Reshaping a nanobody against a KTSC domain protein

The starting design is a nanobody modelled across the strands and a helical face of a KTSC domain-containing protein from Verrucomicrobiota. All structures and binding effects here are computed, not measured.

Target: MPRAIGWNKRDPELGKLKIEARIFGNKLTFHRQAGRFEQWEEFTPDEEDWDTVNELAENKFQRGKVQAQHLKIIQARGRKF

Starting nanobody: EVQLVESGGGVVQPGGSLRLSCAASGFTFSILNMYWYRQAAGIERELIASIHRSGSTSYVDSVKGRFTISRDNSENTMYLQMNSLRAEDTGLYYCAAEELSDEYSDEPDYWGQGTLVTVSS

Computed backbone of the complex, before any changes:
């Protein structure tokens, strides 16, 4: 199974968050977890989240760890074109 | 090696303003996510403002509308403009930074030594 693209986000109000961008069936969703054993919740990414996921996806694509199809989905922010 | 040096702290009356600076060296500044933390006496450090490498910003509610975080990549410097200062804003202010990573970390990798802000009448 392809792995999710994940990172840490330090939010002054919500604290330290683990973020995952997930692609399943060409559907892109974002999930966050406030602590290691807390529940994941889906959320709407902000501009920082989009900038982060695009950079991580590009870096992983250059290393052969992200499919070109998935990189395009992320670059389009999940929109069809 | 990355070094962060804060400046601009001082003594100011309630309602006053200060502008803090954090000069960074030893890295490409444009790839850093950067933060301001503050620490009051006897209390753990708290994250009060963040600025992403793209320029996106976030704040704790207690400083929203009063503090503005910004960065100037051409000068390798992050700023915190602090307006309408209150006694509760007194503390040691740290800048912190980290590179983007897909691994979990408890705290940012790089820290300055802090600059003191005292708000007193």
């Amino acid at each position: 199974m392809p792995r999710a693209i994940g990172w840490n986000k330090r939010d002054p109000e919500l604290g330290k968050l683990k973020i995952e961008a997930r692609i399943f069936g060409n559907k892109l969703t974002f999930h966050r977890q406030a602590g290691r054993f807390e529940q994941w919740e889906e959320f709407t990414p902000d501009e920082e989240d989009w900038d982060t996921v695009n950079e991580l996806a590009e870096n992983k694509f250059q290393r052969g760890k992200v499919q070109a199809q998935h990189l395009k989905i992320i670059q389009a922010r999940g929109r069809k074109f | 090696e990355v070094q962060l040096v804060e400046s601009g702290g001082g003594v100011v009356q309630p309602g006053g303003s200060l502008r803090l600076s954090c000069a960074a060296s030893g890295f490409t500044f444009s790839i850093l996510n950067m933060y301001w933390y503050r620490q009051a006496a006897g209390i753990e450090r708290e994250l009060i403002a963040s600025i992403h490498r793209s320029g996106s910003t976030s704040y704790v509610d207690s400083v929203k509308g009063r503090f503005t975080i910004s960065r100037d990549n051409s000068e390798n410097t992050m700023y915190l403009q602090m307006n309408s200062l209150r006694a509760e804003d007194t503390g040691l202010y740290y800048c912190a930074a980290e590179e983007l990573s897909d691994e979990y970390s408890d705290e940012p990798d790089y820290w300055g030594q802090g600059t003191l802000v005292t708000v007193s009448s």

Numbering is sequential along each chain, not by an antibody scheme. The nanobody's CDR2 loop meets the target's acidic Glu48, Asp51 and Glu55, while its acidic CDR3 loop reaches target Arg10, Lys16 and Lys60. Each mutant carries replacements in the best nanobody so far, the template, and is compared with it.

1. What do His52→Arg, Ser105→Glu and Asp106→Gln do? His52 hydrogen-bonds to target Thr52, the other two make backbone hydrogen bonds with target Arg10, and Asp106 pairs with target Lys16. Prediction: the calculation disfavors the mutant. No reliable pose emerges, though neutralizing Asp106 plausibly costs a salt bridge.

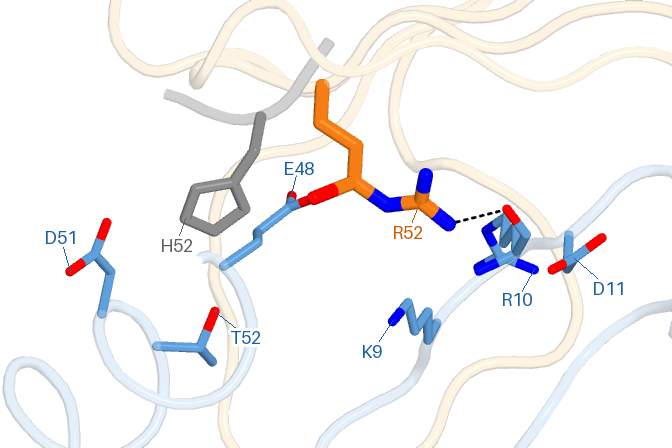
His52→Arg near target Glu48, Asp51 and Thr52, with the old side chain gray, the new one orange and target residues blue. Throughout, dashed lines are the polar contacts of just the one model drawn; the description keeps to bonds found in a majority of the models.

2. What about Ser50→Asn and Ser101→Asp? Ser50 grazes target Arg10 and Pro12, and Ser101 grazes target Trp7 and Asn8. Prediction: computed affinity falls. The mutant's placement is uncertain, and such faint original contacts do not explain the loss.

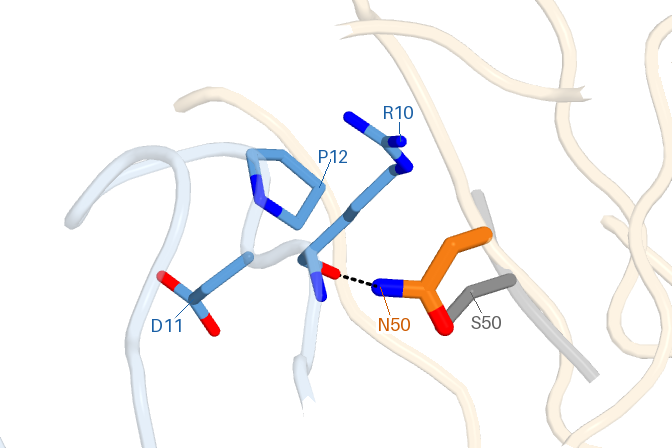
Ser50→Asn beside target Arg10, Asp11 and Pro12.

3. How do the shorter acids of Glu98→Asp, Glu103→Asp and Glu107→Asp fare? Glu98 forms a salt bridge with target Arg10, while Glu103 and Glu107 make backbone hydrogen bonds with target Asn8 and Arg10, respectively. Prediction: they are expected to destabilize the complex. The pose is unresolved, but with charge preserved, reach or loop shape may be responsible.

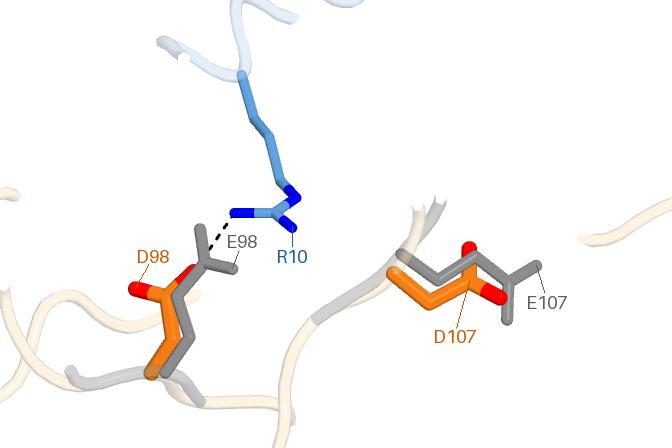
Glu98→Asp and Glu107→Asp around target Arg10.

4. What follows from Asn33→Tyr and Ser54→Thr? Asn33, in CDR1, has no lasting contact, and Ser54 hydrogen-bonds to target Asp51. Prediction: computed affinity rises, and this mutant becomes the template. Tyr33 lies against target Glu48 and hydrogen-bonds to it. Thr54 touches target Asp51 without the hydrogen bond, while binder Arg53 gains a salt bridge there. Tyrosine's longer reach may help, although neither replacement is tested alone.

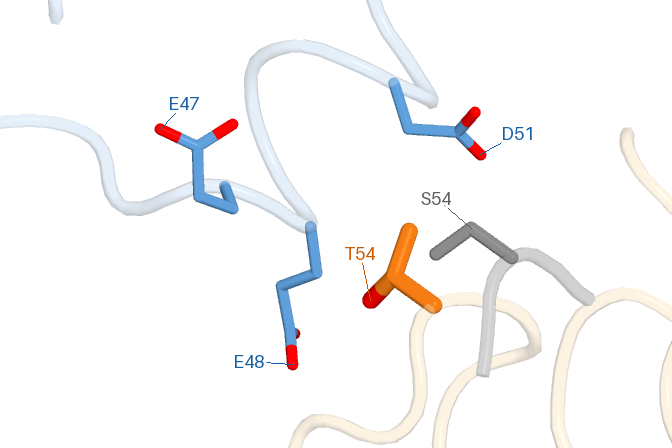
Ser54→Thr near target Glu47, Glu48 and Asp51.

5. How does CDR3 respond to Asp102→Leu and Tyr104→Val? Asp102 pairs with target Lys60, and Tyr104 rests on target Asn8. Prediction: the calculation strongly disfavors the pair. No dependable pose results. These aliphatic side chains remove a complementary charge and a broad ring, and either could matter.

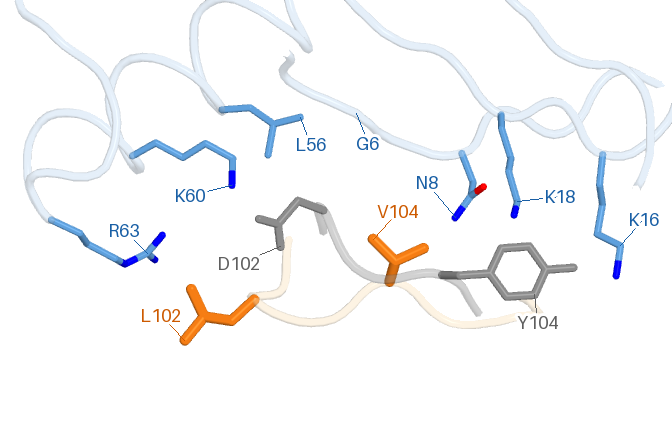
Asp102→Leu and Tyr104→Val, laid onto the template's pose, near target Asn8 and Lys60.

6. What happens with Phe29→Ser, Glu98→Asp and Pro108→Trp? Phe29 has no persistent partner, while Glu98 and Pro108 both lie against target Arg10. Prediction: the set is expected to stabilize the complex, and all three are carried forward. Trp108 covers target Asn8 and Lys16 and makes a backbone hydrogen bond with target Arg10. That arginine keeps its salt bridge, now to Asp98, and gains hydrogen bonds from binder Tyr35 and Tyr37. Ser29 stays unengaged. Fuller packing around the arginine may explain the shared gain.

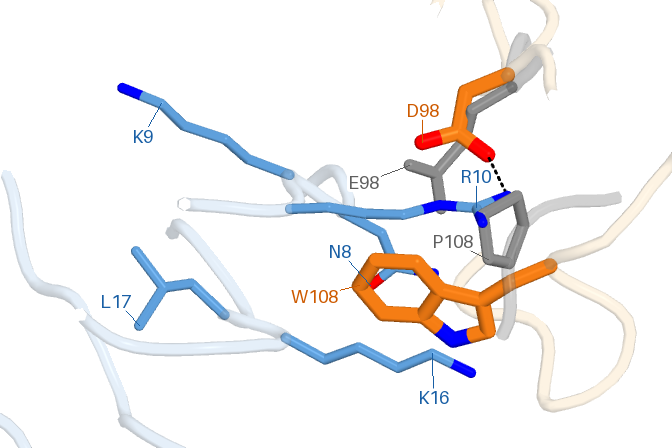
Pro108→Trp and Glu98→Asp near target Asn8, Arg10 and Lys16, with the old binder laid onto the new pose.

7. Where do Tyr35→Gln, Ser101→Leu and Asp109→Gln lead? Tyr35 holds target Arg10, Ser101 skims target Gly6, Trp7 and Leu56, and Asp109 forms salt bridges with target Arg10 and Lys16. Prediction: modelled affinity falls sharply. The mutant cannot be placed reliably. Glutamine offers neither a ring nor a charge, which probably leaves this basic patch poorly matched.

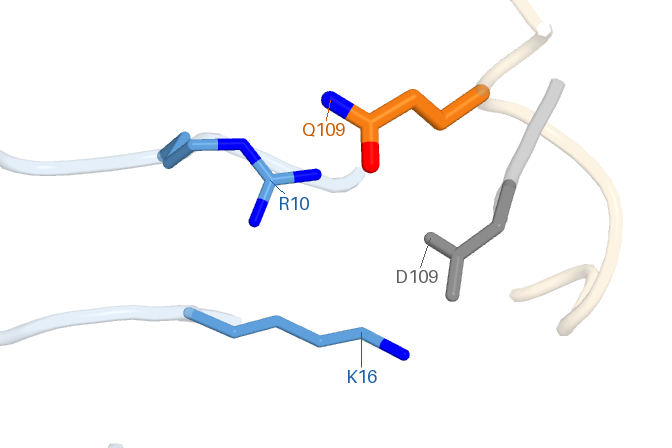
Asp109→Gln beside target Arg10 and Lys16.

8. What does added bulk from Leu100→Trp and Ser105→Leu do? Leu100 sits on target Glu55 and Leu56, and Ser105 brushes target Asn8. Prediction: the mutant is strongly disfavored by the calculation. Trp100 keeps the same partners and Leu105 covers target Gly6 to Asn8, but binder His52 and Arg53 lose contacts with target Asp51. Bulk in CDR3 may shift CDR2 on the helix.

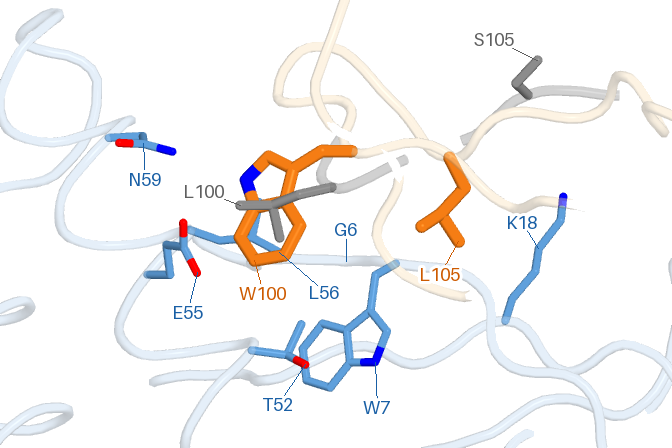
Leu100→Trp and Ser105→Leu near target Trp7, Glu55 and Leu56.

9. How do Leu32→Tyr, Ser56→His and Tyr104→Pro compare? Leu32 touches target Trp7 and Thr52, Ser56 hydrogen-bonds to target Glu48, and Tyr104 now spans target Gly6, Trp7, Lys18 and Glu20. Prediction: they are expected to destabilize the complex greatly. Tyr32 gains a hydrogen bond to target Glu55, but His56 only touches target Glu48 and Pro104 disengages. Uncovering the strands is a likely cost.

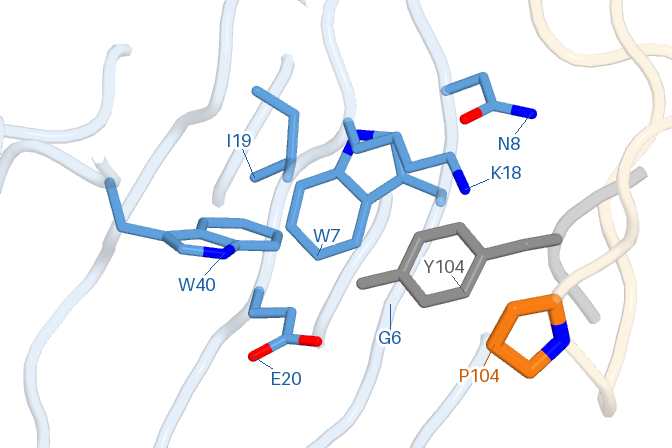
Tyr104→Pro near target Gly6, Trp7, Lys18 and Glu20.

10. What comes of Tyr35→Ala and Thr54→Tyr? Tyr35 lies against target Arg10 and bonds to its backbone, while Thr54 touches target Asp51. Prediction: computed affinity falls steeply. With no trustworthy pose, a gap beside the arginine and crowding at the helix are both possible causes.

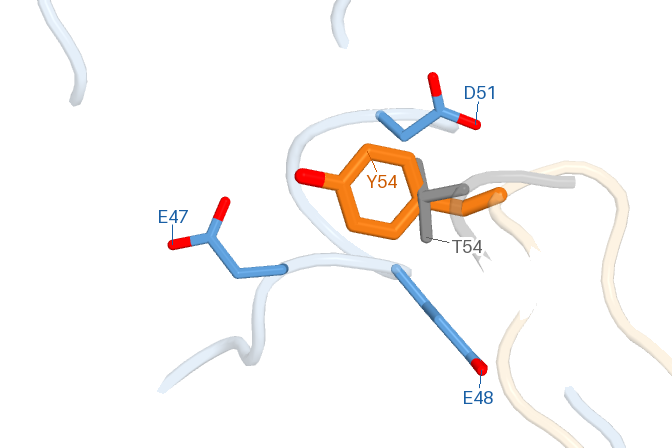
Thr54→Tyr near target Glu47, Glu48 and Asp51.

11. What if CDR2 takes His52→Thr and Arg53→Lys? His52 hydrogen-bonds to target Thr52 and the Glu48 backbone, and Arg53 bridges target Asp51 and Glu55. Prediction: the calculation heavily disfavors this mutant. The new threonine merely touches target Glu48, and Lys53 pairs only with target Glu55. Histidine's ring and arginine's forked tip seem better suited to linking neighboring helix residues.

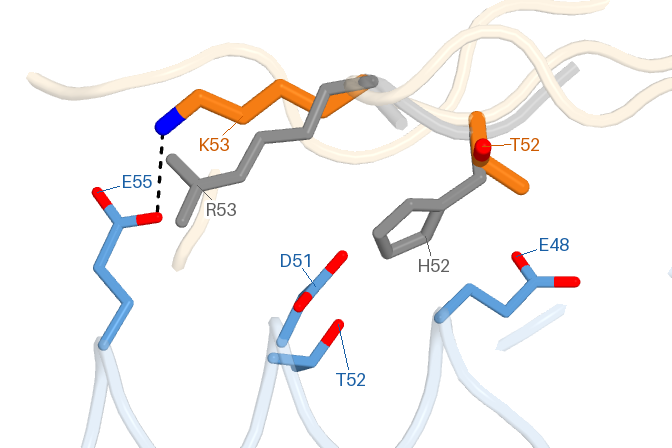
His52→Thr and Arg53→Lys facing target Glu48, Asp51, Thr52 and Glu55.

12. What is the effect of Leu32→Asn and Glu107→Asp? Leu32 rests on target Trp7 and Thr52, and Glu107 now lacks a regular partner. Prediction: the calculation favors the pair, and both enter the template. Asn32 hydrogen-bonds to target Thr52, while Asp107 remains free. A polar partner may suit the threonine's hydroxyl, though an indirect effect of Asp107 is possible.

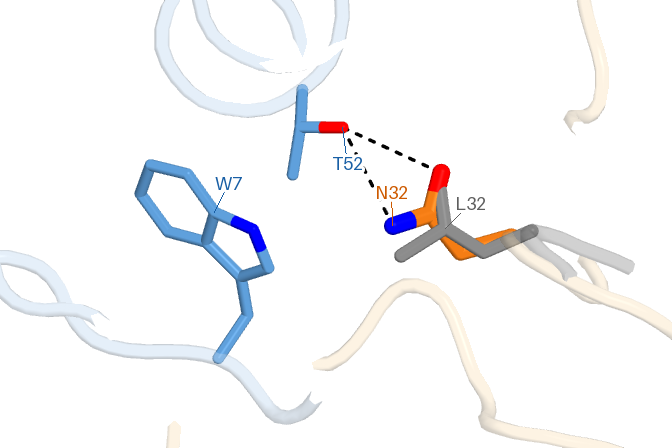
Leu32→Asn beside target Trp7 and Thr52.

13. How do Tyr35→Glu and Asp102→Glu perform? Tyr35 still holds target Arg10, and Asp102 now touches target Lys60 and pairs with target Arg63. Prediction: modelled affinity falls a long way. The binding geometry is unclear, but an acid may be a poor substitute for tyrosine's packing, even beside an arginine.

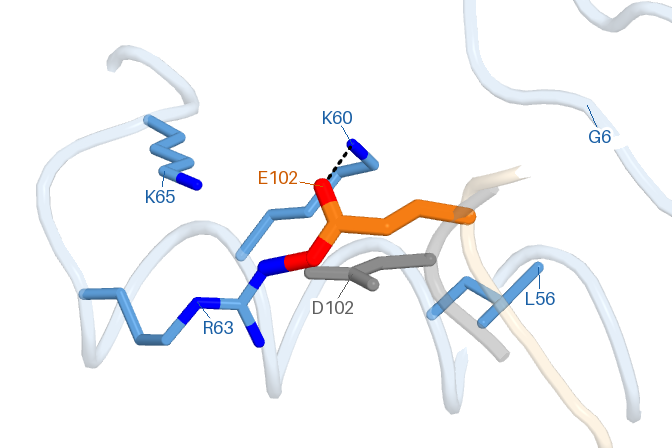
Asp102→Glu near target Lys60 and Arg63.

14. What about Ser56→Thr, Tyr104→Phe and Asp106→Pro? Ser56 and Tyr104 hydrogen-bond to target Glu48 and Glu20, respectively, and Asp106 now just grazes target Lys16. Prediction: computed affinity is essentially unchanged, and the template stays. Thr56 keeps its hydrogen bond and Pro106 remains peripheral, though binder Tyr33 leaves target Glu48. Phe104 covers target Gly6, Trp7, Asn8 and Lys18, suggesting that the ring does much of the work there.

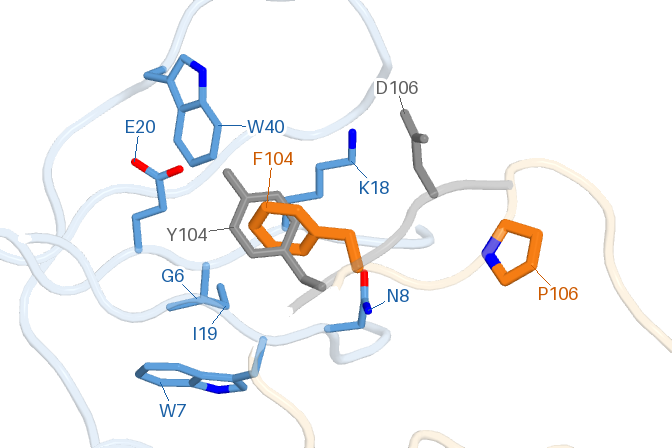
Tyr104→Phe and Asp106→Pro with target Trp7, Asn8, Lys18 and Glu20.

15. What does removing hydroxyls through Tyr33→Phe and Tyr104→Phe do? These groups bond to target Glu48 and Glu20, respectively. Prediction: the replacements are expected to destabilize the complex. Both rings stay packed, but their hydrogen bonds vanish. That may be the cost, yet mutant 14 loses the same bonds without penalty, so contacts do not fully explain it.

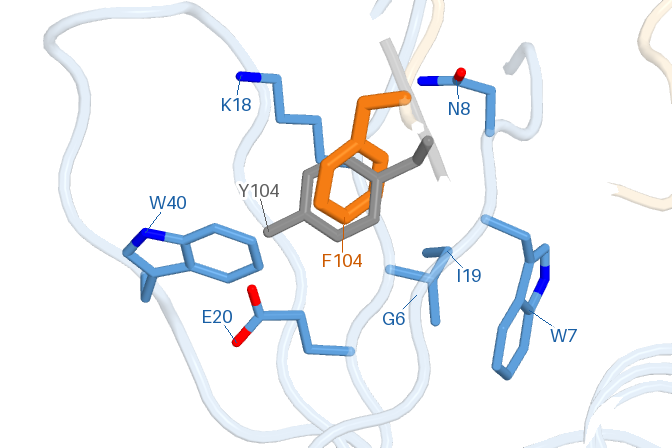
Tyr104→Phe near target Gly6, Trp7, Lys18 and Glu20.

16. What follows from Tyr33→Trp and Arg53→Glu? Tyr33 lies against target Lys9 and Glu48, and Arg53 pairs with target Asp51 and Glu55. Prediction: the mutant is strongly disfavored by the calculation. No convincing pose appears. Glu53 would probably be repelled by the acidic helix, and tryptophan may add crowding.

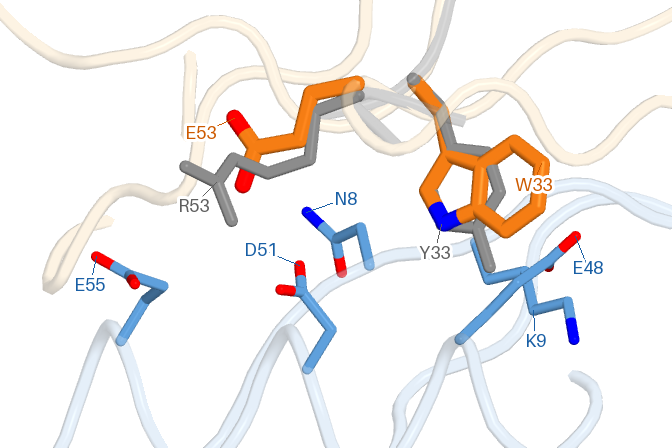
Tyr33→Trp and Arg53→Glu, laid onto the template's pose, near target Lys9, Glu48, Asp51 and Glu55.

17. How do Asp98→Thr and Tyr104→Ala fare? Asp98 touches target Asn8 and pairs with target Arg10, while Tyr104 covers target Gly6, Trp7 and Glu20. Prediction: computed affinity falls sharply. Thr98 makes no lasting contact, and Ala104 only brushes target Lys18. The missing salt bridge and ring may both contribute.

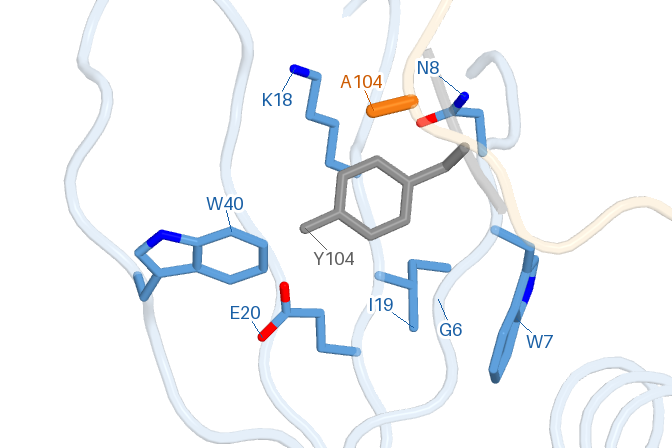
Tyr104→Ala near target Gly6, Trp7, Lys18 and Glu20.

The best design is mutant 12, with predicted affinity far above the start. It carries Phe29→Ser, Leu32→Asn, Asn33→Tyr, Ser54→Thr, Glu98→Asp, Glu107→Asp and Pro108→Trp.

Final nanobody: EVQLVESGGGVVQPGGSLRLSCAASGFTSSINYMYWYRQAAGIERELIASIHRTGSTSYVDSVKGRFTISRDNSENTMYLQMNSLRAEDTGLYYCAADELSDEYSDDWDYWGQGTLVTVSS

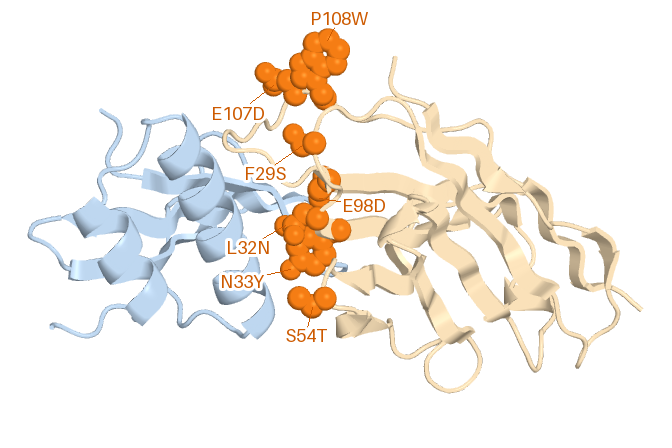
The final complex, with the target pale blue, the binder pale orange and side chains that differ from the start as orange spheres.

Along the target's acidic helix, the predictions favor hydrogen-bond donors and a positive charge. Binder Tyr33 and a small hydroxyl residue at 56 meet target Glu48, binder Asn32 and His52 meet target Thr52, and binder Arg53 spans target Asp51 and Glu55. Farther along, binder Leu100 rests on target Leu56, and binder Asp102 complements target Lys60 and Arg63.

On the strands, the predictions favor surrounding target Arg10 with binder Tyr35, Tyr37, Leu47 and acids at 98 and 109, and keeping an aromatic ring at binder position 104 over target Gly6 and Trp7. Because the replacements come in groups, each preference is an inference. Together, the calculations argue against removing the binder's rings at 35 or 104, neutralizing its salt-bridging acids, replacing its Arg53, or adding bulk at both 100 and 105.